# Reading a nanobody interface on thymidylate synthase

A phenylalanine on a strand of the target lies beside a helical patch rich in leucine, with acidic residues at the edges. This is the site that a nanobody of 113 residues approaches on a protein listed as thymidylate synthase from Cytophagales, possibly just one domain of it.

Target: MSSPENIKYQLSPRLVASDVAGETVILDYEAGKYFGLEGVGGFVWSLIQKKGPVSLADLCGEVMVEYDVDEGTCMDDLQALMTNLKENGLIEVSS

Starting nanobody: EVQLVESGGGVVQPGGSLRLSCVASRIPLRNNPVAWYRQTPGNQRDWLATIGALDFYNYADSVKGRFTVSRDNAKNTVYLQMNSLRPEDTALYYCRDNNYGYWGQGTLVTVSS

Modelled complex:
């Protein structure tokens, strides 16, 4: 059984992403779908790209350095984002 | 009682714009993905766009570049900005929250000359 602190996130391997006019645009060419992230979400995506596999706690620590947000809100928002990204096949989860 | 309520529908000429709203009561939309769908008579609902946590978004190919989703957490509201409207965009538009699965009652958009 995996505990929450052992869960790591990394980008799915077959995506194409680029920064276009200040937003991260992600193409899933097999599904023919475009996704986007701006602001904090875009920053988080770049952290996963650069440092993945990475834990939620590590992501939260990095976000709190750059943004004025309390830890509880940060963890809740990040968990929700990871759930959204995983459900759309954009990240993979390991423990 | 949980409710999602769409508004902003109406009659517009081709090439025009409309902004739809989806306001939720009794459930927060923060970190709750909200999707927009549309439906014409006799057909299944077609997914159009979703906005999720930290403004994560995706669009169907048919509306990319013309429709934009956004959210205002203070008003517990999600918007669909529709530009460059075409007659084939005529439909009943619904919002749906992903976490709980509630649907709104829909708002009618008619695009005709």
């Amino acid at each position: 059984m995996s505990s929450p602190e052992n869960i790591k996130y990394q980008l799915s391997p077959r995506l194409v992403a680029s920064d276009v006019a200040g937003e991260t645009v992600i193409l899933d060419y097999e599904a023919g779908k475009y996704f986007g992230l701006e602001g904090v979400g875009g920053f988080v995506w770049s952290l996963i790209q650069k440092k993945g596999p990475v834990s939620l706690a590590d992501l939260c620590g990095e976000v709190m350095v750059e943004y004025d947000v309390d830890e509880g809100t940060c963890m809740d928002d990040l968990q929700a984002l990871m759930t959204n990204l995983k459900e759309n096949g954009l990240i993979e989860v390991s423990s | 009682e949980v409710q999602l309520v769409e508004s902003g529908g109406g009659v517009v000429q081709p090439g025009g714009s409309l902004r739809l709203s989806c306001v939720a009561s009794r459930i927060p939309l923060r970190n709750n993905p909200v999707a927009w769908y549309r439906q014409t008579p006799g057909n299944q609902r077609d997914w159009l766009a979703t906005i999720g946590a930290l403004d994560f978004y995706n669009y169907a190919d048919s509306v990319k570049g013309r429709f934009t989703v956004s959210r205002d957490n203070a008003k517990n509201t999600v918007y669909l900005q529709m530009n460059s409207l075409r007659p084939e965009d005529t439909a009943l538009y619904y919002c749906r929250d992903n976490n709980y699965g509630y649907w709104g009652q829909g708002t009618l958009v008619t695009v005709s000359s």

Every structure and outcome here is computed, so each verdict reflects a prediction and no laboratory measurement. Numbering runs sequentially along each chain and follows no antibody scheme. Mutations are always in the binder, and each mutant is built on and compared with the incumbent, the best design so far.

## 1. Position 54

Q: Leu54, in the binder's CDR2 loop, packs against the target's Val40, Gly41, Asp77 and Leu81. What happens with histidine in its place?

A: The mutation is predicted to diminish binding sharply, and no reliable complex emerges. A flat, polar ring probably suits this largely greasy spot between helices poorly.

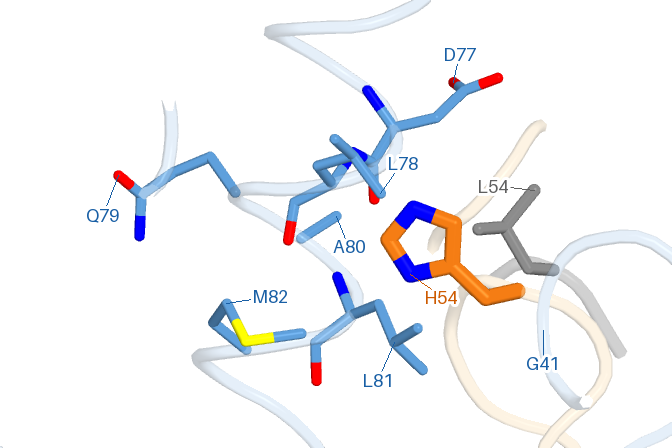
Histidine in place of Leu54, overlaid on the incumbent's pose near target Gly41, Asp77 and Leu81, with the old side chain gray, the new one orange and target residues blue. Here and below, any dashes link polar atoms that lie close in one sampled model; the discussion ignores those that don't recur across predictions.

## 2. Position 57

Q: Tyr57 in CDR2 hydrogen-bonds to target Glu23, rests on Phe35 and Gly36, and pairs its backbone with Gly36. How does lysine fare in its place?

A: Predicted binding is greatly diminished, with no trustworthy pose. The starting design may depend on the ring's packing or its hydroxyl.

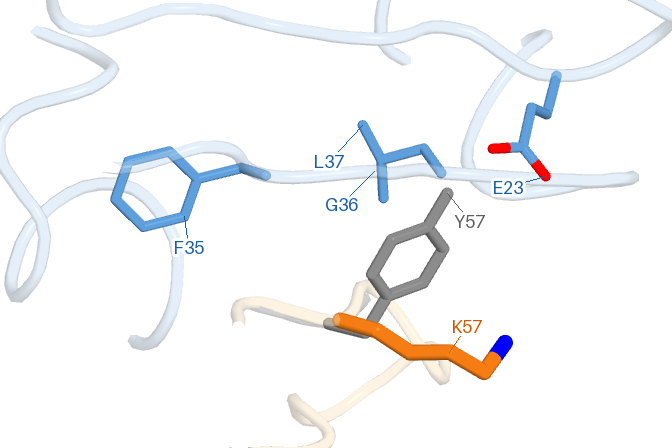
Lysine in place of Tyr57, overlaid on the incumbent's pose by target Glu23, Phe35 and Gly36.

## 3. Positions 31, 52, 56 and 57

Q: Asn31 in CDR1 hydrogen-bonds to target Asp77 and touches Ala80. In CDR2, Gly52 grazes target Asn84, while Phe56 nestles among Phe35, Leu37, Leu81, Asn84, Leu85, Asn88 and Leu90. What follows from threonine in place of Asn31, asparagine in place of Gly52, tyrosine in place of Phe56 and phenylalanine in place of Tyr57?

A: Together they are predicted to diminish binding severely, leaving the placement uncertain. Burying a hydroxyl at 56 could be costly, but no single mutation can be blamed.

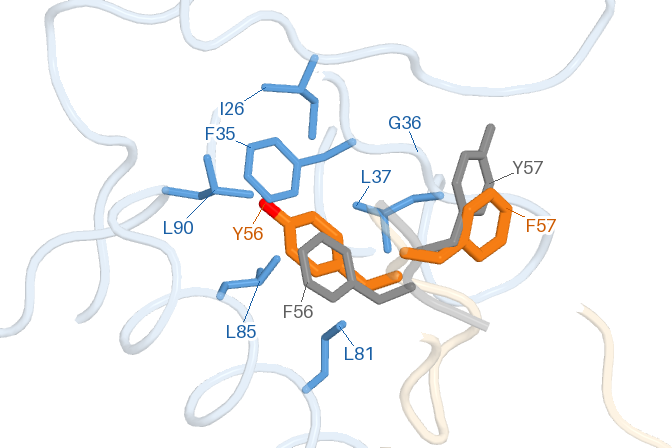
Tyrosine in place of Phe56 and phenylalanine in place of Tyr57, overlaid on the incumbent's pose near target Phe35, Leu37 and Leu85.

## 4. Position 54

Q: What does phenylalanine in place of Leu54 do against target Val40 and Leu81?

A: It is predicted to diminish binding greatly, and no dependable pose is found. Hydrophobicity alone seems insufficient, so leucine's branched shape probably matters.

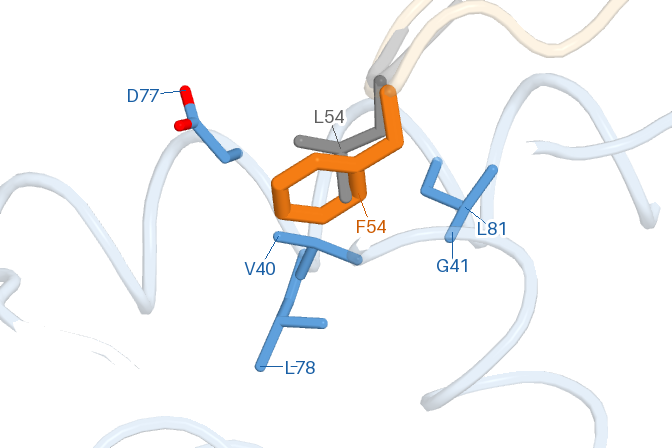
Phenylalanine in place of Leu54, near target Val40, Asp77 and Leu81.

## 5. Positions 30, 31, 57 and 58

Q: Arg30 in CDR1 forms a salt bridge with target Asp77, and Asn58 in CDR2 leans on target Phe35. What comes of leucine in place of Arg30, glycine in place of Asn31, asparagine in place of Tyr57 and methionine in place of Asn58?

A: The set is predicted to diminish binding heavily, without a credible complex. Removing CDR1's polar hold on Asp77 is one plausible cause, and losing the tyrosine is another.

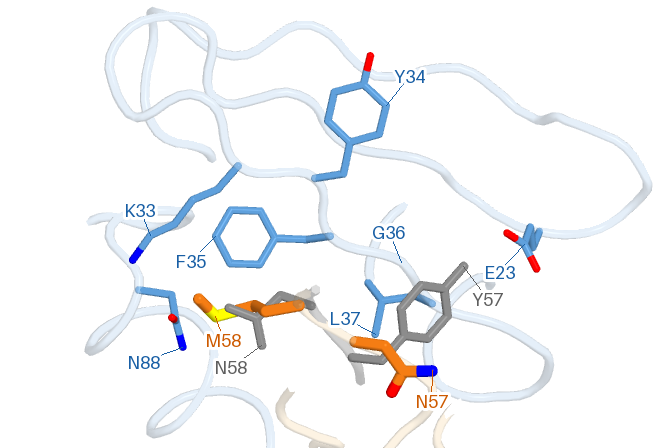
Methionine in place of Asn58 and asparagine in place of Tyr57, overlaid on the incumbent's pose by target Glu23, Tyr34 and Phe35.

## 6. Position 56

Q: Phe56 occupies the hydrophobic pocket between the target's strand and helix. How does leucine in its place compare?

A: Leucine is predicted to boost binding, and this mutant becomes the incumbent. It keeps target Phe35, Leu37, Asn84 and Leu85 but gives up Leu81, Asn88 and Leu90, while binder Tyr57 leaves Phe35. The lost contacts do not explain the gain, though a smaller side chain may fit more comfortably.

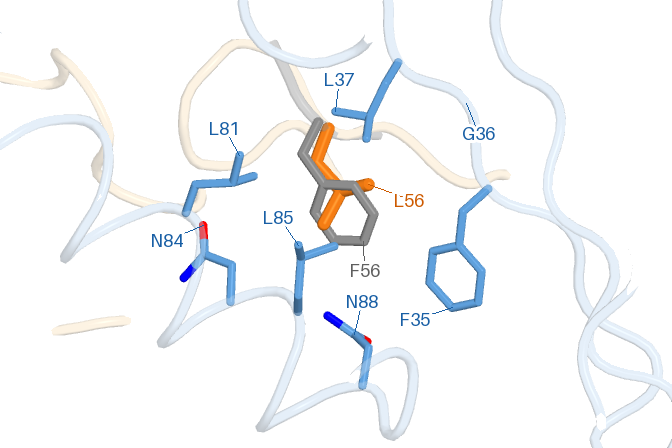
Leucine in place of Phe56, among target Phe35, Leu37, Asn84 and Leu85.

## 7. Position 56

Q: Leu56 now lies against target Phe35, Leu37, Asn84 and Leu85. What about serine in its place?

A: Expect a steep fall: serine is predicted to diminish binding, and the complex is left unresolved. It is probably too small and polar to fill the pocket.

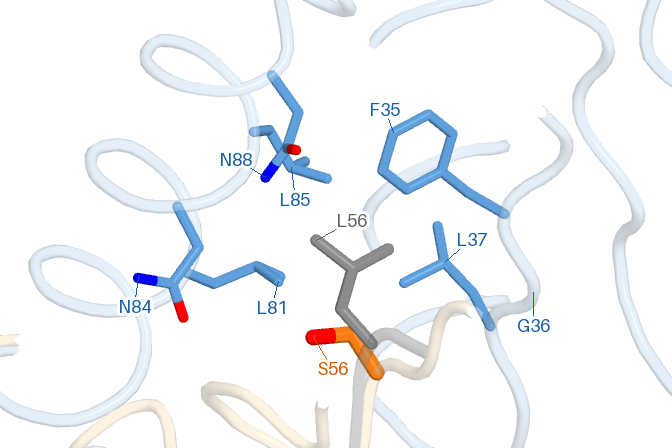
Serine in place of Leu56, near target Phe35, Leu37 and Leu85.

## 8. Positions 31, 52, 53 and 58

Q: Ala53 in CDR2 sits on target Ala80 and Leu81, its backbone hydrogen-bonded to Asn84. What results from methionine in place of Ala53, lysine in place of Asn31, serine in place of Gly52 and valine in place of Asn58?

A: This combination is predicted to diminish binding drastically and yields no convincing pose. Methionine may crowd the helix, although the other mutations could contribute.

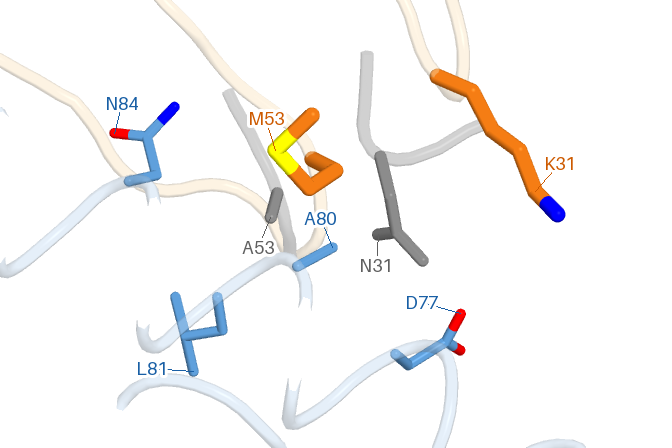
Methionine in place of Ala53 and lysine in place of Asn31, beside target Asp77, Ala80 and Asn84.

## 9. Position 58

Q: Asn58 touches target Phe35. What changes with alanine in its place?

A: Predicted binding is essentially unchanged, so the incumbent stays. Alanine still meets Phe35, suggesting that the amide is dispensable. Binder Tyr57 regains Phe35, framework Trp47 reaches target Lys33, and Tyr59 pairs backbones with target Tyr34, all without a net benefit.

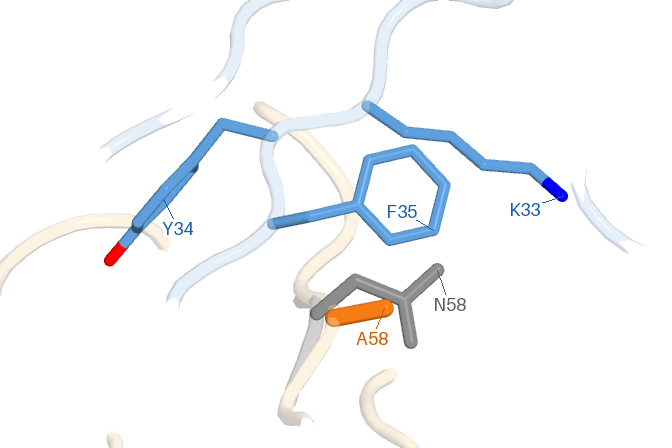
Alanine in place of Asn58, next to target Lys33, Tyr34 and Phe35.

## 10. Position 52

Q: Gly52 only brushes target Asn84. What does methionine in its place bring?

A: The mutation is predicted to boost binding and joins Leu56 in the incumbent. Methionine packs on target Phe35 and Asn84, while binder Leu54 picks up contact with Val40 and Leu56 with Leu81. The flexible side chain probably fills spare room and helps seat the loop.

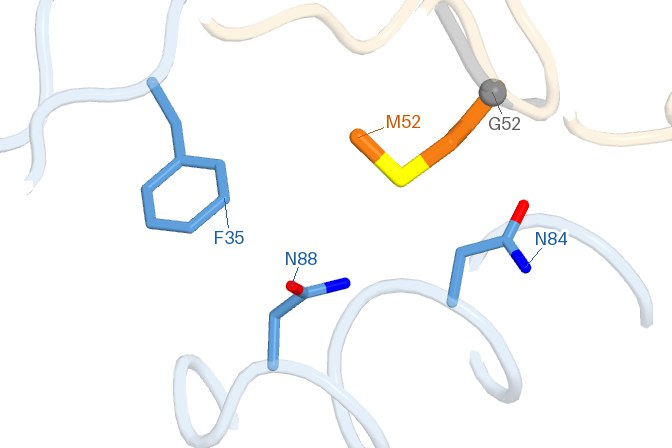
Methionine in place of Gly52, near target Phe35, Asn84 and Asn88.

## 11. Position 56

Q: Leu56 contacts target Phe35, Leu37, Leu81, Asn84 and Leu85. How does glutamate behave in its place?

A: Glutamate is predicted to diminish binding by a wide margin. The nanobody adopts another pose, where this residue has no lasting target contact. Burying a charge among leucines is likely too expensive.

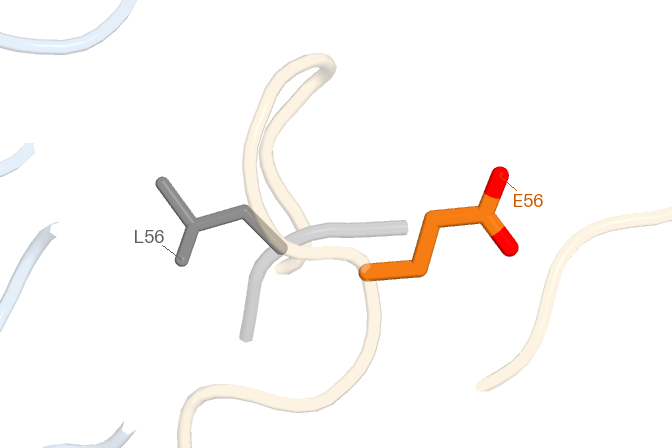
Glutamate in place of Leu56, with the incumbent overlaid on the mutant's pose and no target residue near enough to draw.

## 12. Position 54

Q: Leu54 still covers target Val40, Gly41, Asp77 and Leu81. What if asparagine takes its place?

A: Predicted binding is strongly diminished, and no reliable pose remains. Asparagine resembles leucine in outline but is polar, so this spot appears to need both the shape and the greasiness.

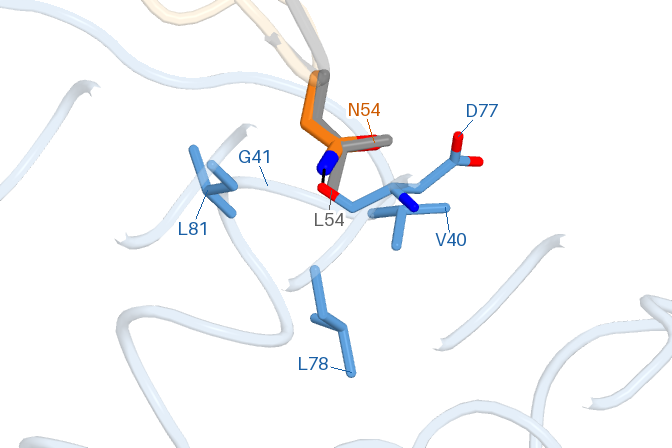
Asparagine in place of Leu54, near target Val40, Gly41 and Leu81.

## 13. Position 53

Q: Ala53 lies close against target Ala80 and Leu81. What is the effect of lysine in its place?

A: Lysine is predicted to diminish binding sharply, with no well-defined complex. Although target Asp77 is nearby, there is probably little room for a long, charged side chain.

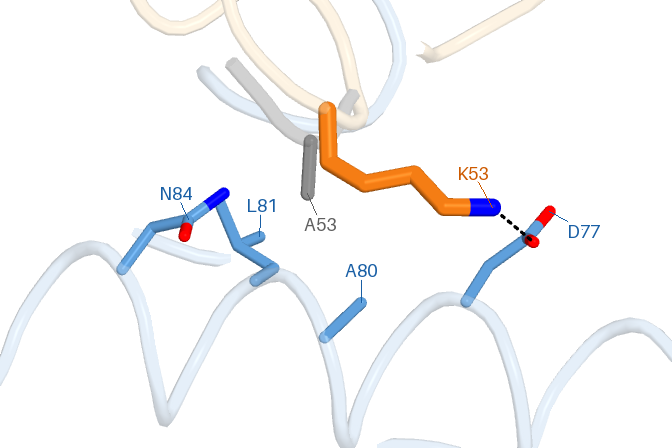
Lysine in place of Ala53, by target Asp77, Ala80 and Leu81.

## 14. Position 57

Q: Tyr57 now packs and hydrogen-bonds against target Glu23 and Gly36. How does arginine do in its place?

A: It is predicted to diminish binding, and the incumbent stands. Arginine keeps the backbone bond to Gly36 and forms a salt bridge with target Glu38, but loses Glu23. Here the bridge apparently fails to repay what tyrosine provides.

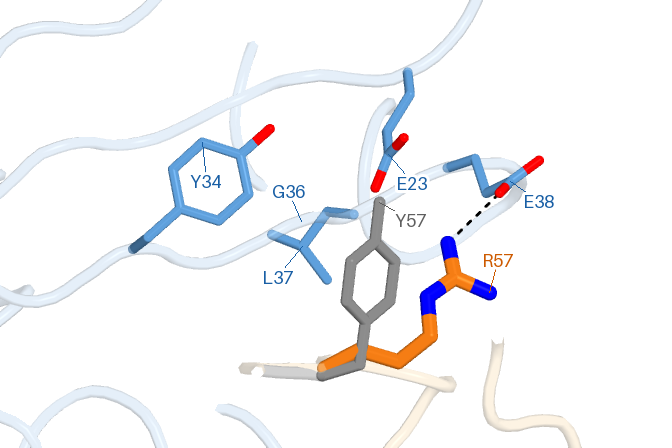
Arginine in place of Tyr57, near target Glu23, Gly36 and Glu38.

## 15. Positions 28, 33, 57 and 58

Q: In CDR1, Pro28 makes no lasting target contact and Pro33 skims target Asn84. What happens with serine in place of Pro28, arginine in place of Pro33, lysine in place of Tyr57 and alanine in place of Asn58?

A: The group is predicted to boost binding, and all four mutations enter the incumbent. Lys57 keeps the backbone bond to target Gly36 and bridges to Glu38, Ala58 stays on Phe35, Arg33 grazes Asn84 and Glu87, and Ser28 remains free. Binder Tyr59 and framework Asp61 pair backbones with target Tyr34 and Gly32, and Trp47 meets target Lys33. Binder Asn31 loses its packing, and Met52 leaves Phe35.

Longer pairing along the strand may explain the gain, but no mutation earns sole credit. Lys57 alone fares badly in the starting design and Ala58 alone is neutral, so context seems to matter.

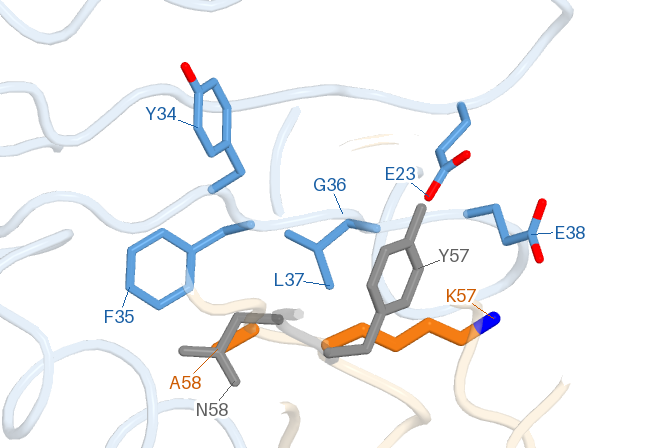
Lysine in place of Tyr57 and alanine in place of Asn58, along target Tyr34, Phe35, Gly36 and Glu38.

## 16. Positions 33, 53, 54 and 59

Q: Arg33 grazes the target's helix, Ala53 and Leu54 press on it, and Tyr59 in CDR2 pairs with target Tyr34. What comes of serine in place of Arg33, isoleucine in place of Ala53, phenylalanine in place of Leu54 and tryptophan in place of Tyr59?

A: They are predicted to diminish binding greatly. Ile53 and Phe54 both touch target Asp77 and Leu81, Trp59 adds packing on the strand, and Ser33 has no steady partner. However, the backbone bond to target Asn84 disappears, binder Arg30 and Asn31 release Asp77, and Leu56 leaves Phe35. Extra bulk may pry the loops off the helix, though the mutations cannot be separated.

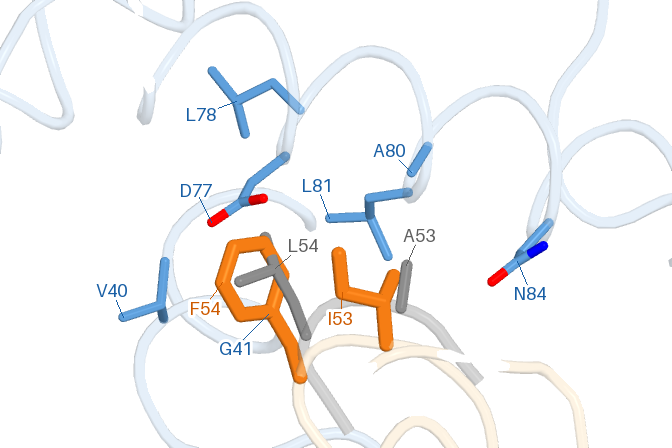
Phenylalanine in place of Leu54 and isoleucine in place of Ala53, against target Val40, Asp77, Leu81 and Asn84.

## 17. Position 32

Q: Asn32 in the binder's CDR1 has no persistent target contact. What does histidine in its place do?

A: Predicted binding stays about level, and the incumbent is kept. Histidine makes no steady contact either, which probably explains the indifference.

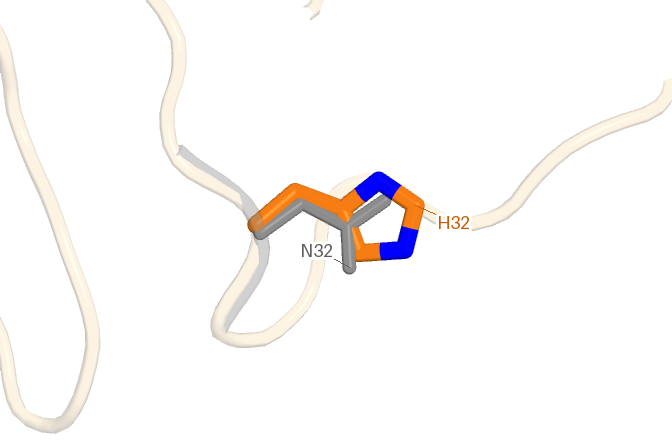
Histidine in place of Asn32, with no target residue near enough to draw.

## What this target wants

The best design is mutant 15, carrying Ser28, Arg33, Met52, Leu56, Lys57 and Ala58. It is predicted to bind far better than the start, and its interface is modelled with confidence.

Final nanobody: EVQLVESGGGVVQPGGSLRLSCVASRISLRNNRVAWYRQTPGNQRDWLATIMALDLKAYADSVKGRFTVSRDNAKNTVYLQMNSLRPEDTALYYCRDNNYGYWGQGTLVTVSS

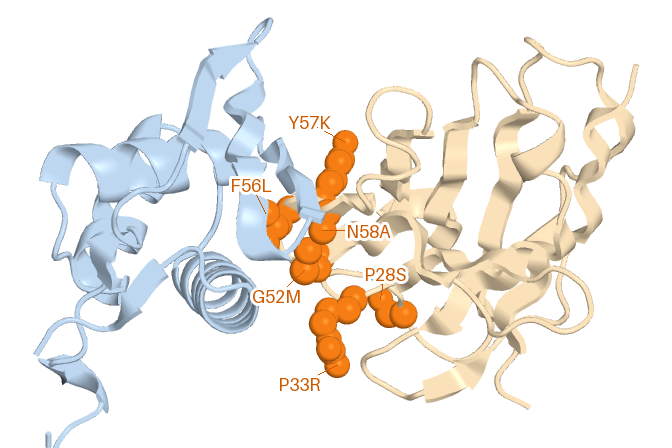
The whole final complex, with the target pale blue, the binder pale orange and side chains that differ from the start as orange spheres.

The predictions favor a hydrophobic core in CDR2: leucine at 54 against target Val40 and Leu81, and leucine at 56 among target Phe35, Leu37, Leu81 and Leu85. Beside them, they favor a small alanine at 53 against the helix and methionine at 52 over target Asn84.

Around that core, the best model holds target Asp77 with Arg30 and Asn31, although neither is tested alone. Binder positions 57, 59 and 61 pair backbones with the target's strand. Lysine at 57 reaches target Glu38, but is favored only with its accompanying mutations.

The predictions argue against polar or charged side chains at 54 and 56, rings at 54 and bulk at 53. They also caution against judging a design by its new contacts, since an added salt bridge or extra packing can accompany weaker predicted binding.